# Reshaping a nanobody against a DUF3489 protein

The target is a DUF3489 domain-containing protein from Rhodobacterales.

Target sequence: MAISTQKRAPRSNAGAGGRITKKDQLIKLLGQKNGADIKAISDKFGWQLHSTRAALSGLRKAGYELDTQKLEGKPARYTILSIPPLAEVQLDAA

Starting nanobody, numbered sequentially: DVQLVESGGGLVQPGGSLRLSCAASESSFSRYFVAWYRQGPGEQRELVAVITVNDKIRYADSVKGRFTISRDNAKNMVYLLMSNLRPEDTAVYYCNRLFFEPWGQGTQVTVSS

Structure prediction before any mutation:
Amino acid sequence: MAISTQKRAPRSNAGAGGRITKKDQLIKLLGQKNGADIKAISDKFGWQLHSTRAALSGLRKAGYELDTQKLEGKPARYTILSIPPLAEVQLDAA
Amino acid sequence: DVQLVESGGGLVQPGGSLRLSCAASESSFSRYFVAWYRQGPGEQRELVAVITVNDKIRYADSVKGRFTISRDNAKNMVYLLMSNLRPEDTAVYYCNRLFFEPWGQGTQVTVSS
């Protein structure tokens, strides 16, 4: 997450056209039919499980509705059911 | 891998209507969220409408009630019906799976007298 606005590496969004964030990539993955399980998410992004849970929590806080499917003996599987109003989804193009 | 080709743009008077089409070349288009974006001159590309794999739909506030997105999975087509067009709707319109690259050439919509 490159949202450090104070003293972290200043990344102007004005020149970042074409690149998508990890959040956007997660939305791409979970927006596909059948979504992905938490292990597949973690492996794809190189995250530890706690980072993956934090990212999923971040999507819910951003207004994405997630379906969680739990099957016996399998990791939880996540799918996006709905997205927030588009003003809140717009690419980080400011 | 999926190639999407936009068509249906043109010049139209304010208050007019156009129907944009988005054709998928091959893959299972129905497996993805699909979006229409637009980009006016000197502006950043913005989301206009999104249709989910479950056919849930969101519109930008600026087009709500005037634009309708729909999908025909059997034909691998997505449409944008634009009604009551305004000069501020003038833009190049692009379709893509939400957040995917690369972008197509888009289709120009010009709303002017």

None of the structures or outcomes here has been measured; all are model predictions.

## 1. V50P and T52K

Would a variant with V50P and T52K be preferred over the starting design? No, it is predicted to bind far worse. In CDR2, V50 rests against target I83 and L86, while T52 grazes target L81. Proline may distort the backbone and lysine may suit this greasy patch poorly, but the variant cannot be placed reliably enough to tell.

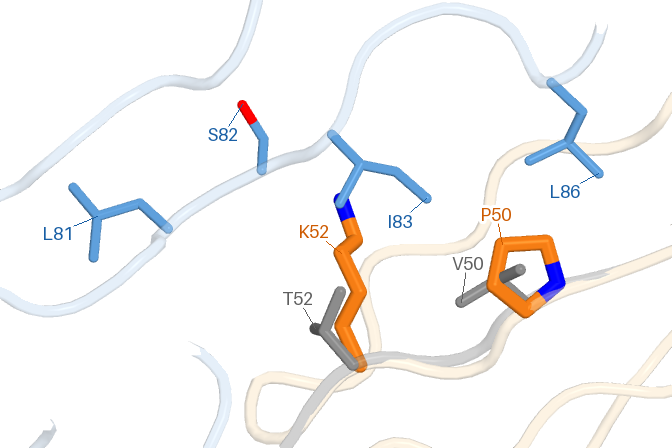
T52K and V50P on the earlier pose near target L81, I83 and L86, with old side chains gray, new ones orange and target residues blue. Here and below, any dashes link polar atoms that lie close in one sampled model; the text goes by what most predictions agree on, which may be fewer bonds.

## 2. F33W, F100M and E101R

What would you expect from F33W, F100M and E101R? Expect weaker binding. W33 keeps the contacts with target G31, I80 and I83 and adds a hydrogen bond to G31's backbone. M100 still meets target K28, and R101 gains a salt bridge to target D92. Binder F99 loses K28, but the contacts do not clearly explain the decline.

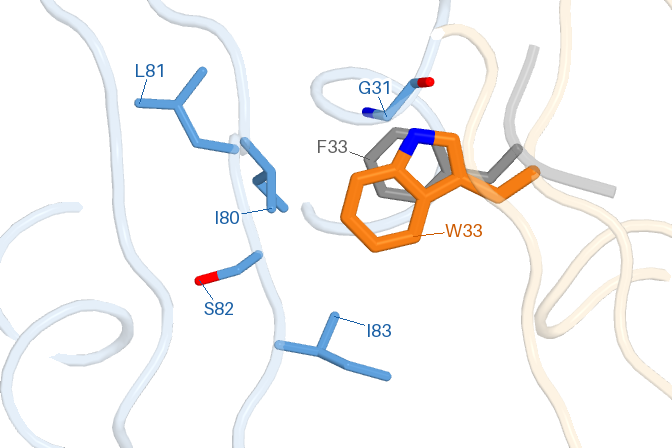
F33W beside target G31, I80 and I83.

## 3. F33L, V50E and T52K

Would the nanobody bind better or worse after F33L, V50E and T52K? Far worse, by prediction, with no dependable binding geometry. Binder F33 and V50 both lie against target I83. Shrinking one and charging the other plausibly disrupts this hydrophobic cluster, though T52K may share the blame.

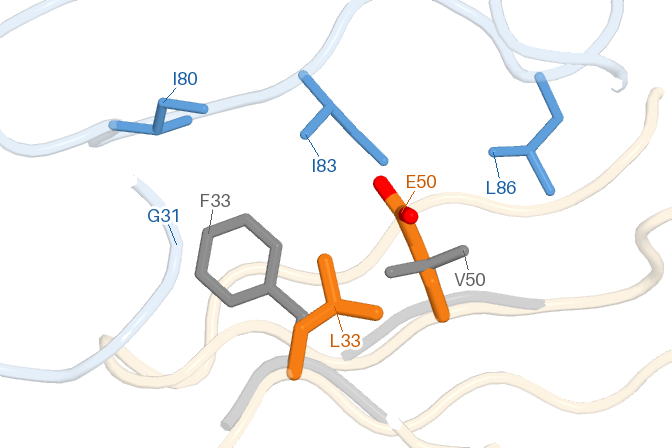
F33L and V50E on the earlier pose near target G31, I80, I83 and L86.

## 4. Y32V and F33L

Are Y32V and F33L together positive, negative or null for affinity? Strongly negative, the model predicts. The CDR1 rings they replace cover target Q32 (Y32) and G31, I80 and I83 (F33). Smaller side chains may cover too little, although the variant's placement is uncertain.

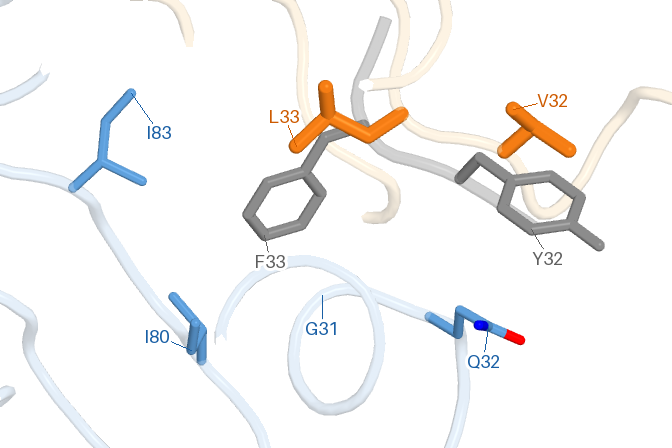
F33L and Y32V on the earlier pose near target G31, Q32, I80 and I83.

## 5. R31V and L98E

Would R31V with L98E engage the target better? No, predicted binding is far weaker, and no convincing complex emerges. R31 bonds to target K33 backbone to backbone, which valine could also do. L98 skims target I27 and K28, and a charge beside that isoleucine might be costly.

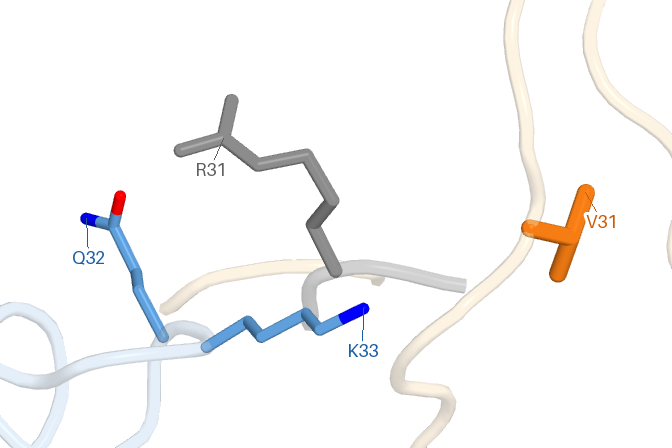
R31V on the earlier pose near target Q32 and K33.

## 6. V53S and F99Q

What should happen with V53S and F99Q? Expect much weaker binding. V53 only brushes target G31 and K33, whereas F99 in CDR3 nestles among target D24, I27, K28, V89 and L91. Trading that ring for a polar amide seems the likelier problem, though there is no trustworthy pose to confirm it.

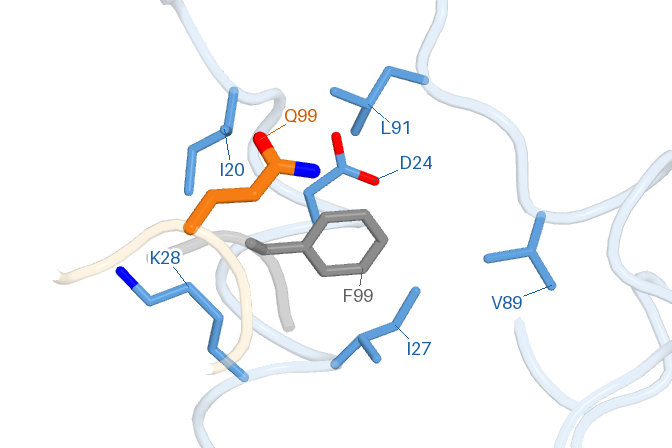
F99Q on the earlier pose near target D24, I27, K28, V89 and L91.

## 7. R31D and K56R

Would the nanobody bind better or worse with R31D and K56R? Better, by prediction, and this variant becomes the working design. D31 keeps the backbone bond to target K33 and now leans against it, placing a negative charge by the lysine instead of a positive one. Where K56 scarcely reached target E65, L81 and S82, R56 forms a salt bridge with E65 and lies along the other two. Either substitution may help through charge matching, even as the pose shifts and binder F99 loses target K28.

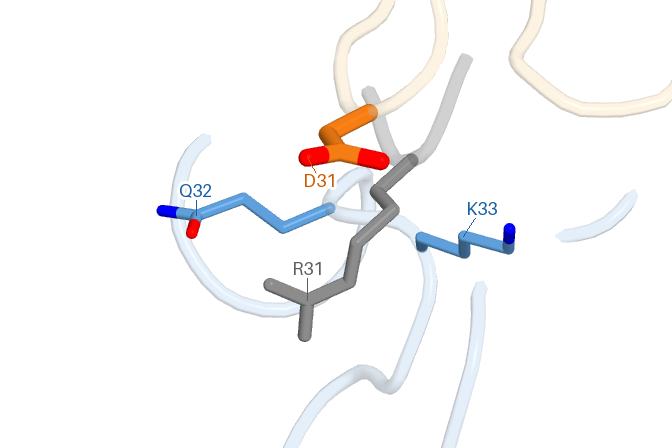
R31D beside target Q32 and K33.

## 8. D31N and F33Y

How would you rate D31N with F33Y for affinity? Strongly negative, as computed. Asparagine removes the charge beside target K33, and tyrosine brings a hydroxyl toward target G31, I80 and I83. Either could hurt, but the new contacts are too uncertain to read.

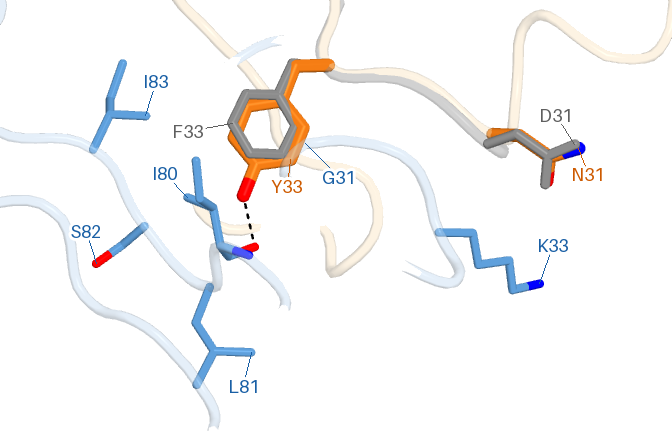
F33Y and D31N near target G31, K33, I80 and I83.

## 9. F33W, N54F and F100K

Would F33W, N54F and F100K be preferred over the working design? No, modelled binding is far worse. W33 adds target I27 and a hydrogen bond to G31, and F54 firms up a faint contact with target L81. But K100 leaves target K28, perhaps repelled by its like charge. In the shifted pose, binder D31 and Y32 also lose target K33 and Q32, which may outweigh the gains.

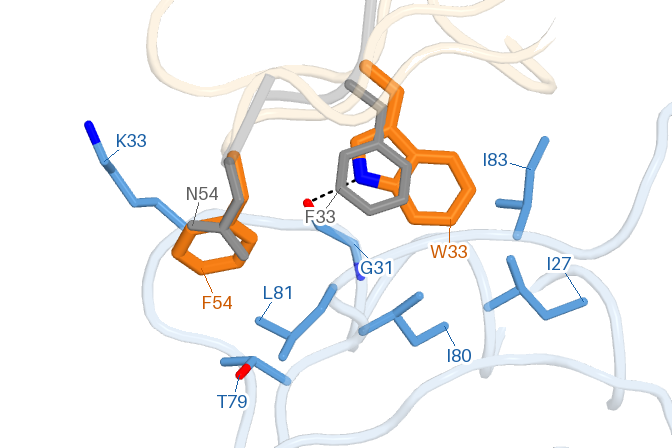
F33W and N54F near target I27, G31, I80, L81 and I83.

## 10. Y32V and F33L

What would you expect from Y32V and F33L, now alongside D31 and R56? Expect much weaker binding again. The nanobody shifts, and V32 only grazes target Q32, where tyrosine sat firmly. L33 makes a backbone hydrogen bond to target G31 but gives up I80 and I83. Removing both rings at once appears poorly tolerated.

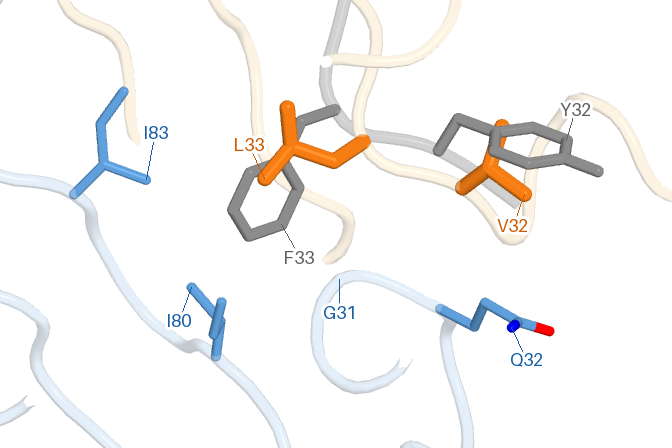
F33L and Y32V beside target G31, Q32, I80 and I83.

## 11. Y32L, F33W and V53N

After Y32L, F33W and V53N, would the nanobody bind better or worse? Far worse, the prediction says. The substitutions remove the ring on target Q32, enlarge the one by target G31, and replace a valine now resting on target K33 with a polar residue. Without a reliable complex, the cause stays open.

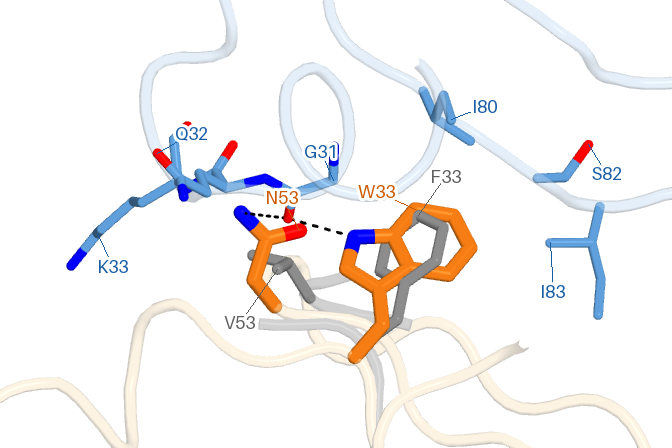
F33W and V53N near target G31, K33, I80 and I83.

## 12. Y32L and F33Y

Is Y32L with F33Y positive, negative or null? Strongly negative for predicted affinity, with no settled placement. The contact with target Q32 loses its ring, and the side chain facing target I80 and I83 gains a hydroxyl. Every replacement of Y32 so far fares badly, but always alongside a substitution at binder position 33.

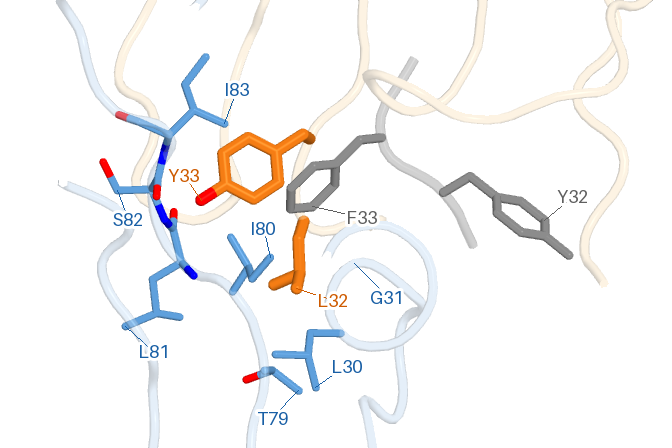
F33Y and Y32L near target G31, I80 and I83.

## 13. R58M and F100E

Would R58M with F100E be preferred for engaging the target? No, the working design is predicted to bind far better. R58 runs along target I83, P84, P85 and L86 and hydrogen-bonds to I83's backbone. Methionine's side chain cannot donate that bond and retains only I83 and L86. E100 adds a salt bridge to the existing contact with target K28, apparently too little compensation as the pose moves.

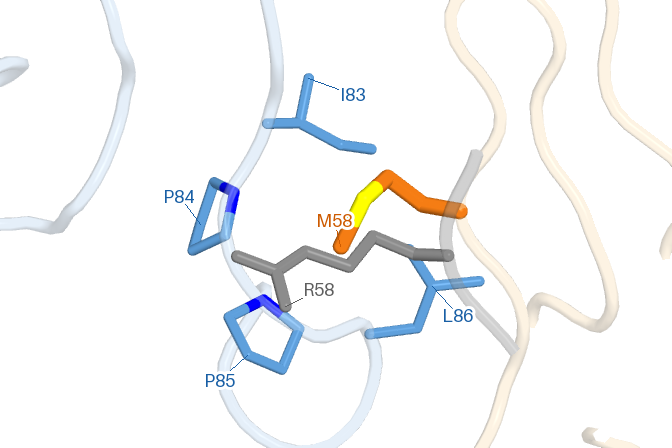
R58M beside target I83, P84, P85 and L86.

## 14. F29L and F33I

What would you expect after F29L and F33I? Expect stronger binding; both substitutions join the working design. Neither F29 nor L29 steadily touches the target, and I33 keeps target G31 while releasing I80 and I83. The nanobody resettles: its framework Y37 and L47 reach target L91, and its T52 hydrogen-bonds to the backbone of target L81. This repositioning may explain the gain. Smaller size at position 33 seems insufficient by itself, given the leucine variants.

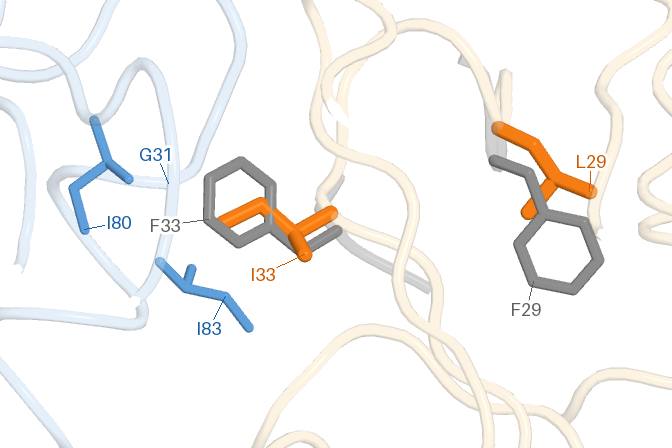
F33I and F29L with target G31, I80 and I83.

## 15. N54A, L98I and F99Y

Would binding be better or worse after N54A, L98I and F99Y? Better, as modelled, and all three are carried forward. A54 preserves the contact with target L81, while I98 meets target L91 instead of skimming I27 and K28. Y99 keeps phenylalanine's contacts with target D24, I27 and K28 and adds I20, L91 and D92. It also hydrogen-bonds to D24 and makes backbone hydrogen bonds with K28 and L91, while binder Y37 bonds to L91's backbone. A hydroxyl-bearing ring plausibly suits this partly greasy, partly charged site, though its contribution is not isolated.

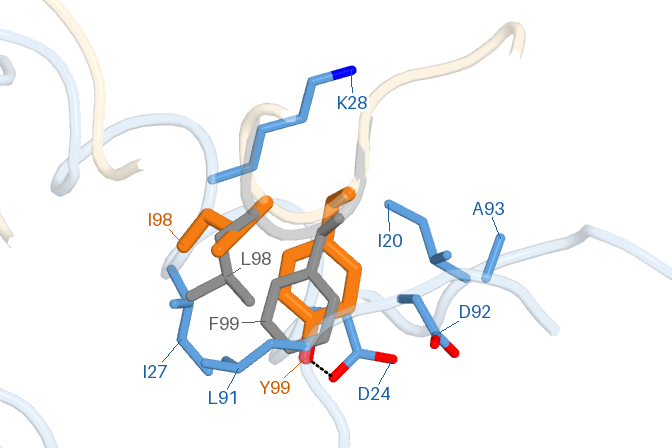
F99Y and L98I among target I20, D24, I27, K28, L91 and D92.

## 16. Y59F and Y99W

Are Y59F and Y99W positive, negative or null for affinity? Negative, by prediction, so neither is kept. Either ring at position 59 merely brushes target L86. W99 retains most of tyrosine's neighbours but loses target D92 and the hydrogen bonds, and binder Y37 loses its bond to target L91. Extra bulk seems a poor substitute for that polar network.

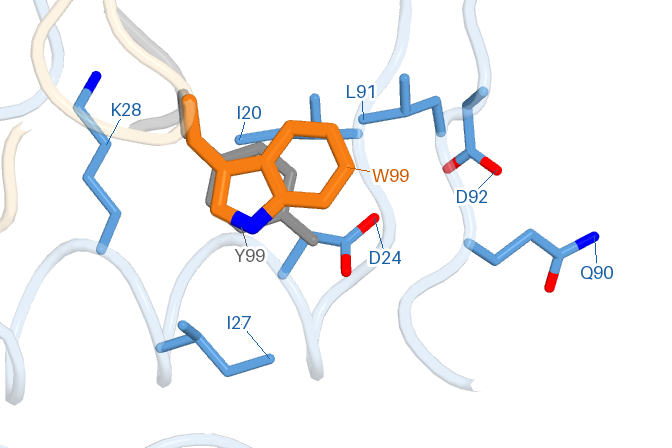
Y99W, with the old binder laid onto the new pose, near target D24, I27, K28, L91 and D92.

## What the target wants

The best design comes from variant 15 and is predicted to bind far better than the start. It carries F29L, R31D, F33I, N54A, K56R, L98I and F99Y.

Final sequence: DVQLVESGGGLVQPGGSLRLSCAASESSLSDYIVAWYRQGPGEQRELVAVITVADRIRYADSVKGRFTISRDNAKNMVYLLMSNLRPEDTAVYYCNRIYFEPWGQGTQVTVSS

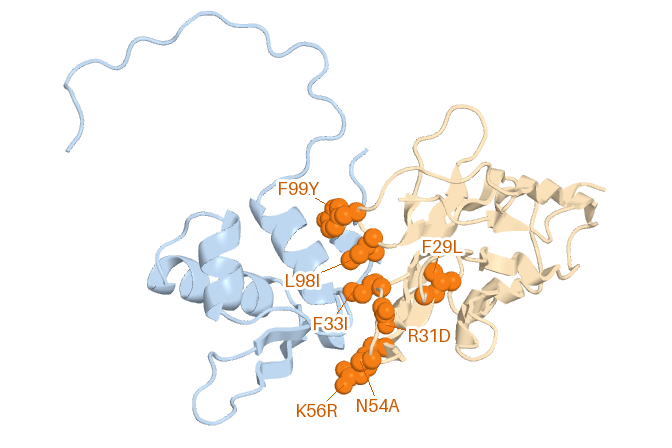
The final complex, with the target pale blue, the binder pale orange and side chains that differ from the start as orange spheres.

The predictions favor tyrosine at binder position 99, between target L91 and the helix bearing D24 and K28. They favor matched charges, with binder D31 by target K33 and binder R56 by target E65. Along the target's I83–L91 stretch, they favor hydrophobic binder L47 and V50, with Y37 and R58 bonding to the target backbone. In CDR1, they favor aromatic Y32 on target Q32, and isoleucine at 33 when paired with L29.

They disfavor variants that put proline or a charge at binder position 50, lysine at 52, glutamate at 98, or glutamine or tryptophan at 99, as well as those that enlarge F33 or replace Y32, R58 or F100. Because the substitutions all come in groups, each single-position preference remains an inference.